Q: The target is a TusA family sulfurtransferase from Desulfobulbales: MAGNEDIILDFRNTFSSISLLKMTEVFSRMRPSQVMEIRGSDPDIRKDLLKVLPAASYEVLRDGESYTGPDFFRVRIRKCQD

The starting nanobody, numbered sequentially like the target, is: QVKLQESGGGLVQPGESLTLSCAVSVRIADFFLYGWYRQAPGKQREMVASIIGGRRQYYLDSVKGRFTVSRDNTKNTVKLQMNSLKPEDTAIYYCNAYRYRRTKPEQYWGQGTQVTVSS

Co-folded model of the target and the binder:
Amino acid sequence: MAGNEDIILDFRNTFSSISLLKMTEVFSRMRPSQVMEIRGSDPDIRKDLLKVLPAASYEVLRDGESYTGPDFFRVRIRKCQD
Amino acid sequence: QVKLQESGGGLVQPGESLTLSCAVSVRIADFFLYGWYRQAPGKQREMVASIIGGRRQYYLDSVKGRFTVSRDNTKNTVKLQMNSLKPEDTAIYYCNAYRYRRTKPEQYWGQGTQVTVSS
């Protein structure tokens, strides 16, 4: 049961540590089963983003696999139940 | 509990260097992000440098190339090397540690250390 309003955070042009802080603040306020889509330019940032959240708090959705071009990624995560 | 203690501030002349240190009372790897912020009188606090996961660094444009942030695992400190200091770098500098724990973000601040660059 995906939420009917996905949250989109687009960091493709301006990723920084402030972007990471914003992502974690938004995630903390999401309801269980809500989906966040994160867009970025550097695939290595994708790993950093996922590592900052507790592993049991989200699941990565396969329906939102990133485009694997040379300069961007897209990852979709669903917030898990408490 | 978690405590951050800055040191290394002082009065210097333009063009000189300073190294700020932030002693962390828990294991340095307990936090995913460490940041250095500064606040000049009458201005908003701004992040000047940060280090994520002990390896990826970000800088405010006006300090890029002059400031370097790093973690010293041996001394359990976060450092800010400040080179080519300018009067506009005058501010109180704060160490910040950030993590996501349980269901929400947590962050901690030091008390600050004054850096004054005179002309």
């Amino acid at each position: 049961m995906a939420g009917n309003e996905d949250i989109i955070l687009d960091f493709r042009n301006t990723f920084s540590s402030i972007s990471l802080l914003k992502m974690t603040e938004v995630f903390s306020r999401m309801r269980p089963s809500q989906v966040m889509e994160i867009r970025g330019s550097d695939p290595d940032i994708r790993k950093d983003l996922l590592k900052v959240l507790p592993a049991a708090s989200y699941e990565v959705l396969r329906d939102g696999e990133s485009y694997t071009g040379p300069d961007f990624f897209r990852v979709r995560i669903r917030k898990c139940q408490d | 509990q978690v405590k951050l203690q800055e040191s290394g501030g002082g009065l210097v002349q333009p063009g000189e260097s300073l190294t700020l240190s932030c002693a962390v009372s828990v294991r340095i790897a307990d936090f995913f992000l460490y940041g250095w912020y500064r606040q000049a009188p009458g201005k908003q606090r701004e992040m000047v440098a940060s280090i994520i996961g002990g390896r990826r660094q970000y800088y405010l444009d006006s300090v890029k190339g002059r400031f370097t942030v790093s973690r010293d695992n041996t001394k359990n400190t976060v450092k800010l090397q400040m080179n080519s200091l300018k009067p506009e770098d005058t501010a109180i500098y704060y160490c910040n540690a950030y993590r996501y724990r349980r269901t929400k973000p947590e962050q901690y601040w030091g008390q600050g250390t004054q850096v004054t660059v005179s002309s």

A: Every structure and binding outcome here comes from prediction rather than measurement.

Q: Is Leu33Asp+Tyr98Asp+Tyr100Arg+Thr103Arg predicted to be a stronger or weaker binder than the starting nanobody?

A: Far weaker, with no reliable bound arrangement. In the starting binder, Tyr98 rests on target Leu21, and Tyr100 covers a patch including target Phe27, Leu53 and Pro54. Charges probably suit these nonpolar surfaces poorly, though no one swap can be blamed.

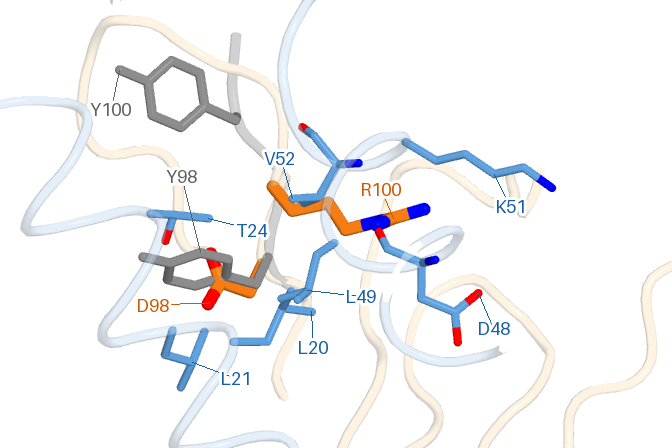
Tyr100Arg and Tyr98Asp are overlaid on the earlier pose, with old side chains gray, new ones orange and target residues, including Leu21, Thr24 and Val52, blue. Each close-up shows one of several predicted models, with close polar atoms joined by dashes; the text follows the consensus of the predictions, so the two can differ.

Q: Is predicted binding worse or better with Tyr98His?

A: Better, so this candidate becomes the current lead. Histidine stays against target Leu21 but gives up tyrosine's hydrogen bonds to Thr24 and Glu25. Meanwhile, binder Phe32 gains contact with target Leu21 and Thr24, so the smaller ring may let its neighbor settle against the helix.

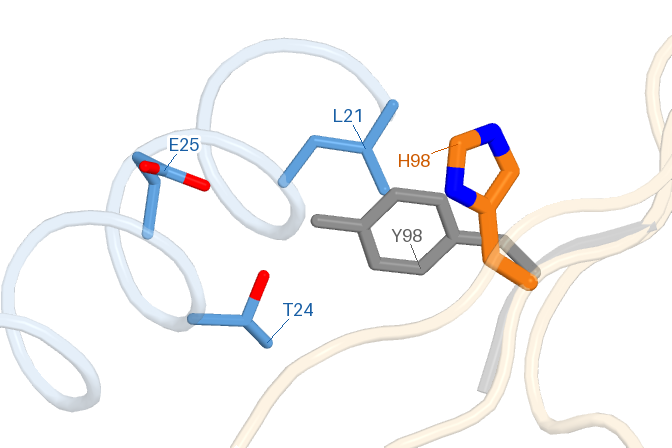
Tyr98His is shown with target Leu21, Thr24 and Glu25.

Q: Is Tyr58Phe expected to bind less well than the current lead?

A: No, comparable binding is predicted, and the swap is not kept. The CDR2 ring still lies against target Phe15 and Ser16 and now also meets Ser17. The hydroxyl appears dispensable.

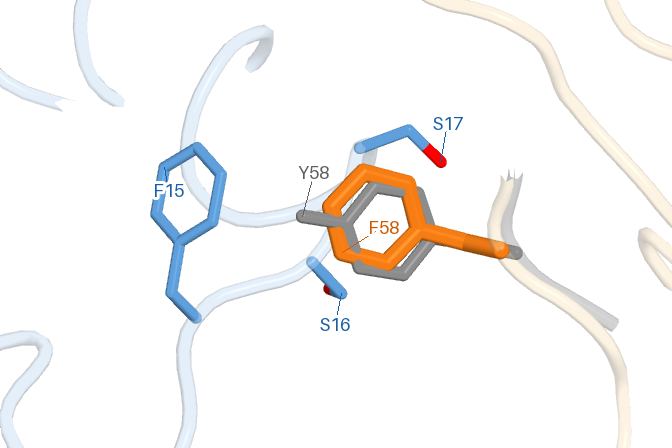
Tyr58Phe is shown with target Phe15, Ser16 and Ser17.

Q: Does Ile52Pro+Thr103Ser+Pro105Asp gain or lose predicted affinity against the current lead?

A: It is predicted to lose a great deal, and its placement becomes uncertain. Beforehand, binder Ile52 contacts target Leu20, binder Pro105 contacts target Ser28, and binder Thr103 only grazes the surface. Adding a proline to CDR2 while removing one from CDR3 may distort both loops.

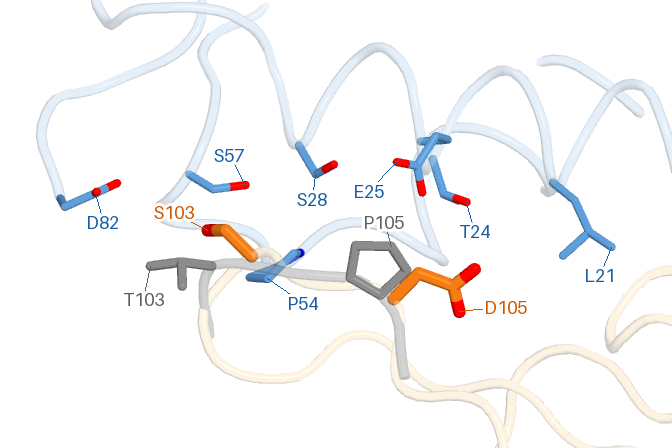
Pro105Asp and Thr103Ser are overlaid on the earlier pose near target Glu25, Ser28 and Asp82.

Q: Would Leu33Ile+Ser50Ile+Tyr100Thr be expected to bind better or worse than the current lead?

A: Far worse in the prediction, which finds no convincing complex. An isoleucine side chain cannot replace binder Ser50's hydrogen bond to target Ser17, and threonine is probably too small to span target Thr24, Phe27, Leu53 and Pro54 as tyrosine does.

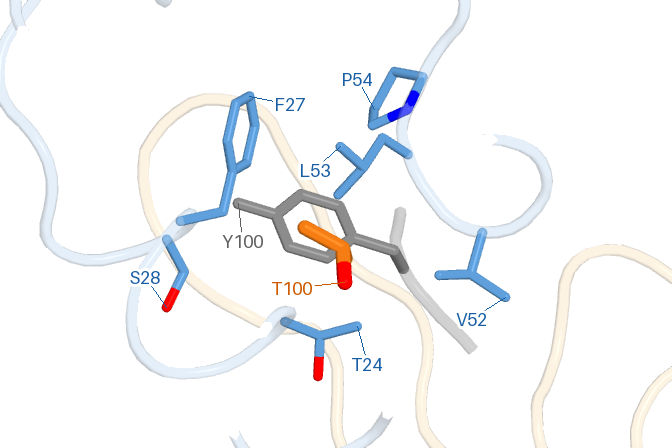
Tyr100Thr is shown with target Thr24, Phe27, Leu53 and Pro54.

Q: Does Gly53Ile+Tyr58Phe+Tyr100Trp show enhanced computed affinity over the current lead?

A: No, predicted affinity is comparable, so the lead stands. The new Ile53 reaches target Lys51, while Trp100 covers tyrosine's patch and hydrogen-bonds to the backbone of target Val52 instead of Ser28. Binder Phe32 and Met47 lose target Leu20 and Ile18 respectively, perhaps offsetting the gains.

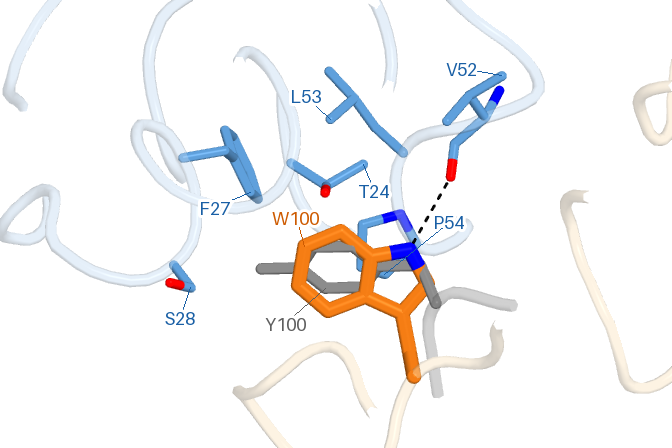
Tyr100Trp is shown with target Phe27, Ser28, Val52 and Pro54.

Q: Is Ile52Leu+Arg55Gly+Tyr100Trp+Lys104Ser predicted to be a stronger or weaker binder than the current lead?

A: Neither; it is modelled as about on par and is set aside. Leu52 keeps target Leu20 and adds Asp48, while Trp100 bonds to the target's Val52 backbone but no longer covers Phe27 or Ser28. Binder Arg55 and Lys104 have little contact to lose.

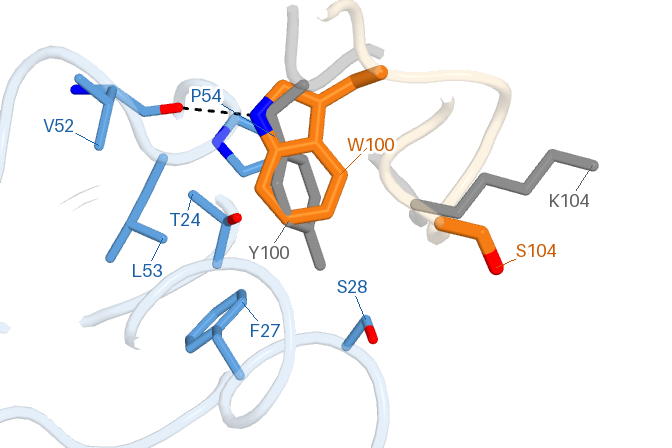
Tyr100Trp and Lys104Ser are shown with target Thr24, Ser28, Val52 and Leu53.

Q: Is modelled binding worse or better with Gln57Thr?

A: Neither; predicted binding is unchanged, and so is the lead. Neither side chain engages the target consistently, which probably explains the indifference.

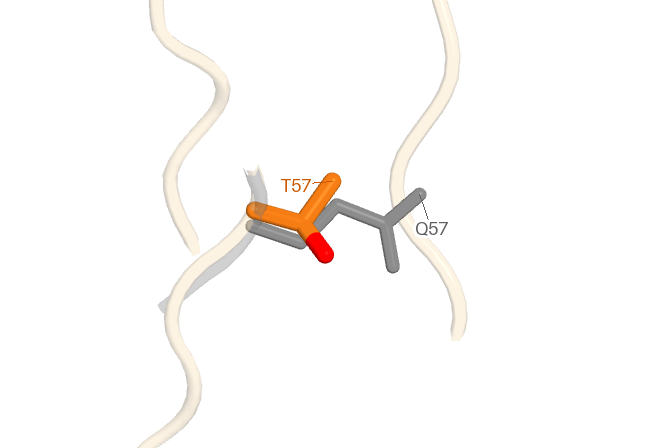
Gln57Thr is shown with no target residue near enough to draw.

Q: Would Phe32Leu+Ser50Ala+Arg56Met+Tyr100Asn be expected to bind less well than the current lead?

A: Yes, far weaker binding is predicted, with no dependable pose. The candidate removes aromatic rings from the interface, the hydroxyl that bonds to target Ser17, and the positive charge paired with target Asp42 and Asp48. Any of these losses could contribute.

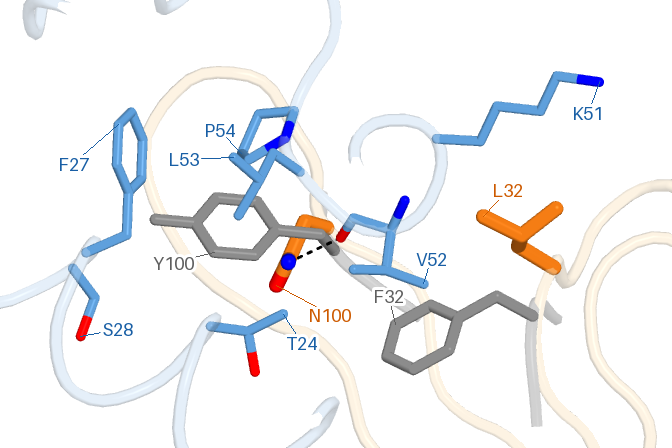
Tyr100Asn and Phe32Leu are shown with target Thr24, Phe27, Val52 and Leu53.

Q: Does Leu33Ile alone gain or lose computed affinity?

A: It loses predicted affinity against the current lead. This CDR1 side chain shifts from target Ser17 and Leu21 to Leu20 and Leu21. Next door, binder Phe32 leaves target Leu20, Leu21 and Thr24 for Asp48 and Lys51. Branching nearer the backbone seems to push that ring off a better-suited surface.

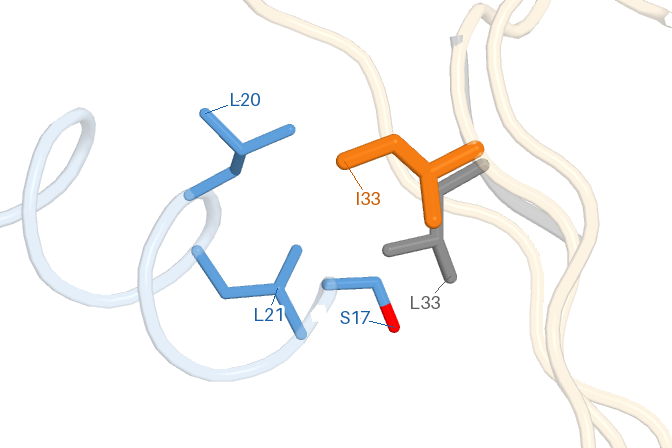
Leu33Ile is shown with target Ser17, Leu20 and Leu21.

Q: Would Gly53Ile+Gly54Thr+Tyr100Trp be expected to bind better or worse than the current lead?

A: Better, by prediction, and all three swaps carry forward. Where the glycines make no lasting contact, Ile53 and Thr54 lean on target Lys51, and Thr54 hydrogen-bonds to target Asp48. Trp100 again bonds to the target's Val52 backbone. Since Gly53Ile+Tyr58Phe+Tyr100Trp is neutral, Thr54 plausibly makes the difference, though it is not tested alone.

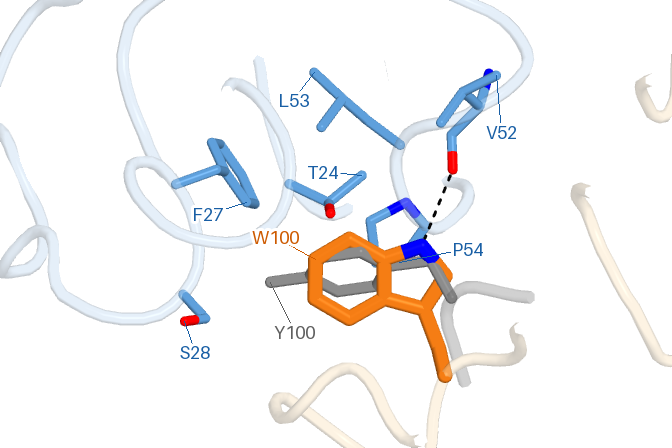
Tyr100Trp is shown with target Thr24, Val52, Leu53 and Pro54.

Q: Does Arg56Glu show enhanced predicted affinity over the current lead?

A: No, computed affinity is diminished. Arginine forms a salt bridge with target Asp48 and a hydrogen bond to the Asp44 backbone. Glutamate loses both and puts a negative charge beside Asp48. The likely repulsion may also explain why binder Ile53 parts from target Lys51.

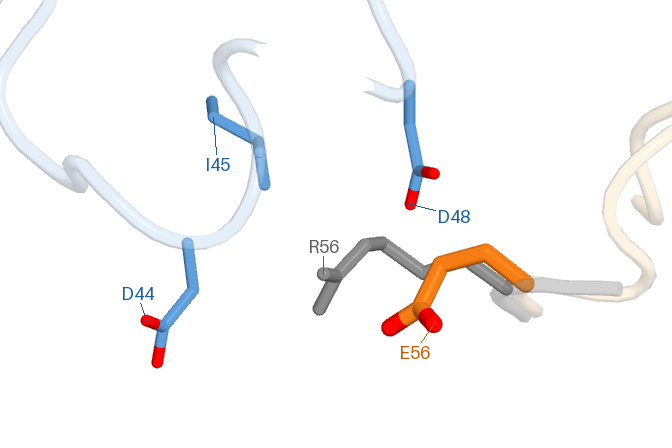
Arg56Glu is shown with target Asp44, Ile45 and Asp48.

Q: Is Tyr34Phe+Ile52Leu+Tyr58Phe+Lys104Asp modelled as a stronger or weaker binder than the current lead?

A: Stronger in the prediction, making it the new lead. Leu52 adds target Val52, and Phe58 gains target Leu20 while giving up Ser17 and a hydrogen bond to Asp48. Binder Phe34 and Asp104 make little or no contact. Improved nonpolar packing is a plausible cause, but Ile52Leu and Tyr58Phe also appear in neutral candidates, so the credit belongs to the combination.

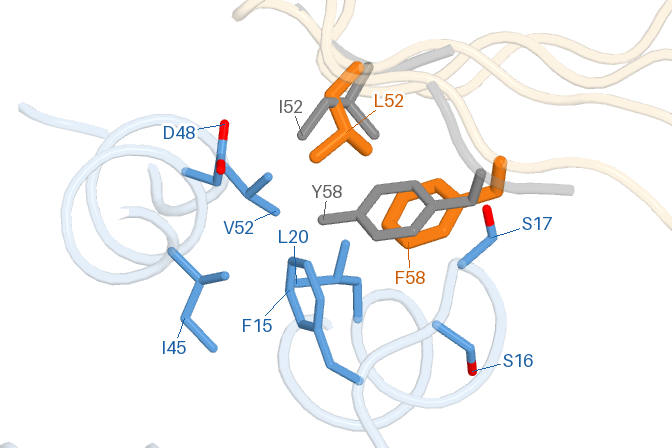
Tyr58Phe and Ile52Leu are shown with target Phe15, Leu20, Asp48 and Val52.

Q: Is computed binding worse or better with Arg56Ile+His98Ile+Trp100Met+Pro105Ser?

A: It is predicted to be far worse, and no trustworthy complex emerges. The binder gives up the charge that pairs with target Asp48 and the broad ring over target Phe27, Leu53 and Pro54. Both losses probably matter, though the other swaps may too.

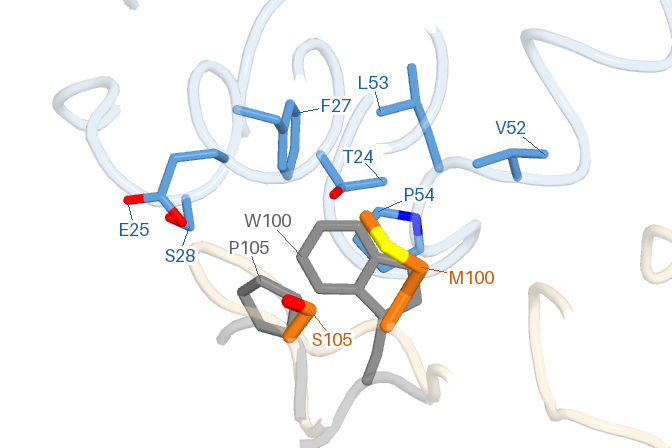
Trp100Met and Pro105Ser are overlaid on the earlier pose near target Phe27, Ser28 and Leu53.

Q: Is Leu33Asn+Ser50Tyr+Trp100Asp+Arg102His expected to bind less well than the current lead?

A: Yes, much weaker binding is predicted, and the binder cannot be placed reliably. Polar groups replace the side chains covering target Leu21, Phe27 and Leu53, and a bulky tyrosine may not fit where serine bonds to target Ser17.

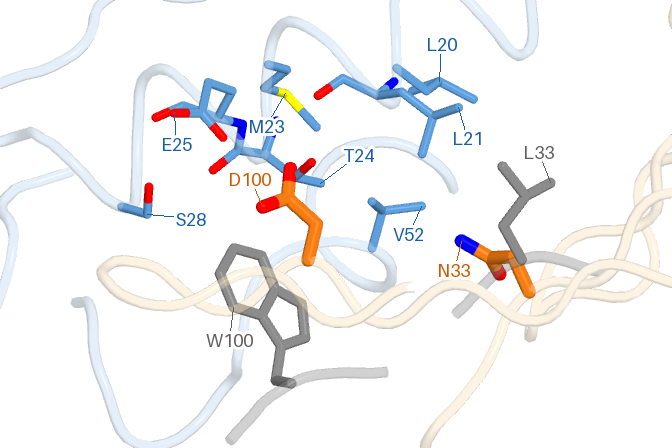
Trp100Asp and Leu33Asn are overlaid on the earlier pose near target Leu20, Leu21 and Thr24.

Q: Does Phe32Met+Leu52Pro+Thr103Glu+Asp104Ser gain or lose modelled affinity against the current lead?

A: It loses heavily in predicted affinity. Met32 and Pro52 both fall short of target Val52, and Pro52 also loses target Asp48. Glu103 abandons threonine's contacts with target Phe27 and Lys79. Thinner packing across all the CDRs is the likely cause.

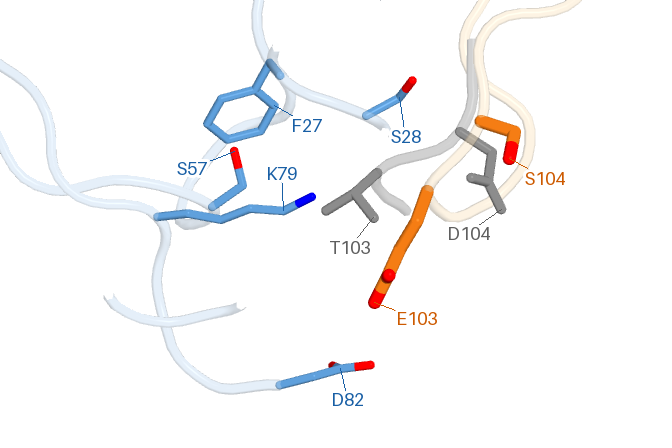
Thr103Glu and Asp104Ser are shown with target Phe27, Ser28, Lys79 and Asp82.

Q: Would Arg102Lys be expected to bind better or worse than the current lead?

A: Neither; it is computed to bind about the same, and arginine stays. Lysine loses the salt bridge to target Asp82 and merely brushes target Pro54 and Ser57, suggesting that this bridge adds little.

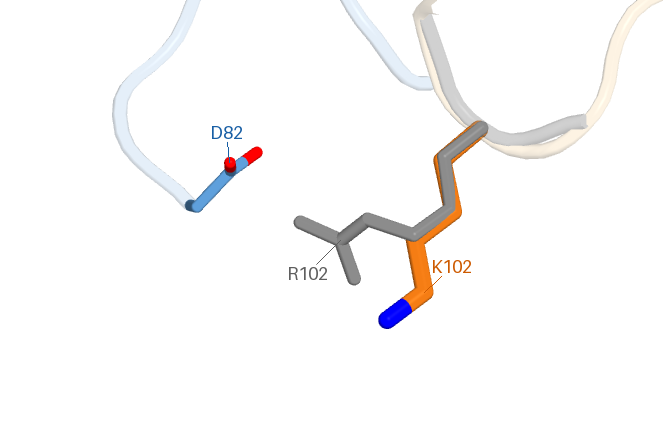
Arg102Lys is shown with target Asp82.

Q: Does Ile53Leu+Arg102Gly+Pro105Leu show enhanced predicted affinity over the current lead?

A: No, modelled affinity is diminished. Binder position 53 moves from target Lys51 to Val52, position 105 moves from target Ser28 to Thr24 and Glu25, and Gly102 cannot pair with target Asp82. Binder Trp100 also slips off target Leu53. Gaining a glycine and losing a proline may loosen CDR3.

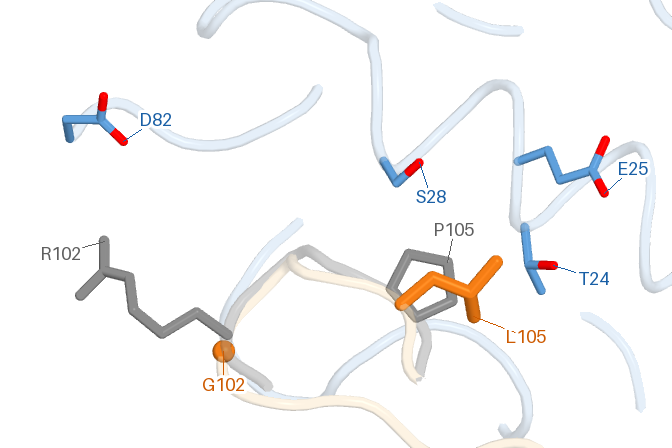
Pro105Leu and Arg102Gly are shown with target Thr24, Glu25, Ser28 and Asp82.

Q: Is Ile28Leu+Leu33Ile+Ile53Asn+Arg102Gly modelled as a stronger or weaker binder than the current lead?

A: Weaker, according to the prediction. Ile33 loses target Leu21, Asn53 trades packing against target Lys51 for a hydrogen bond to its backbone, and the bridge to target Asp82 disappears. Binder position 28 has no stable contact either way. Leu33Ile is unfavorable alone in an earlier lead, so it probably contributes here.

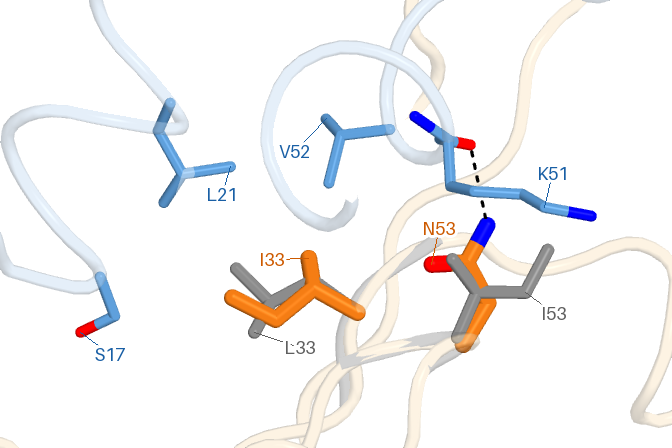
Leu33Ile and Ile53Asn are shown with target Ser17, Leu21, Lys51 and Val52.

Q: Which design comes out best overall?

A: The one carrying Tyr34Phe+Ile52Leu+Gly53Ile+Gly54Thr+Tyr58Phe+Tyr98His+Tyr100Trp+Lys104Asp. It is predicted to bind far better than the start, with a confidently modelled interface. Its sequence is: QVKLQESGGGLVQPGESLTLSCAVSVRIADFFLFGWYRQAPGKQREMVASILITRRQFYLDSVKGRFTVSRDNTKNTVKLQMNSLKPEDTAIYYCNAHRWRRTDPEQYWGQGTQVTVSS

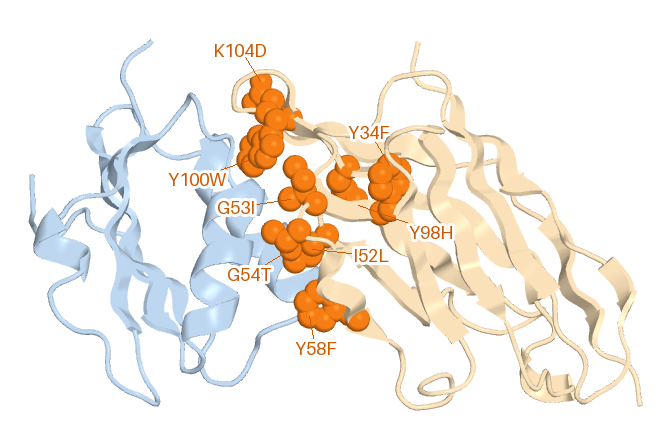
The whole complex shows the target in pale blue and the binder in pale orange, with side chains that differ from the start as orange spheres.

Q: What does this target want from a binder?

A: The predictions favor a large aromatic at binder position 100, tryptophan or tyrosine, over target Thr24, Phe27, Leu53 and Pro54. They prefer histidine to tyrosine at 98 and leucine to isoleucine at 33, both against target Leu21. Every lead also keeps Phe32 for packing and the small Ser50 for its hydrogen bond to target Ser17.

Around target Asp48, they favor a positive Arg56 and a hydrogen-bonding Thr54 in CDR2. Nonpolar binder side chains surround these in the best combination: Leu52 on target Leu20 and Val52, Ile53 on target Lys51, and Phe58 on target Phe15. Binder position 57 tolerates threonine, and 102 tolerates lysine.

The predictions argue against a negative charge at binder position 56. They also disfavor nonaromatic residues at 100, proline at 52, glycine at 102 and replacing Ser50 or Pro105, although those warnings rest only on candidates with several swaps at once.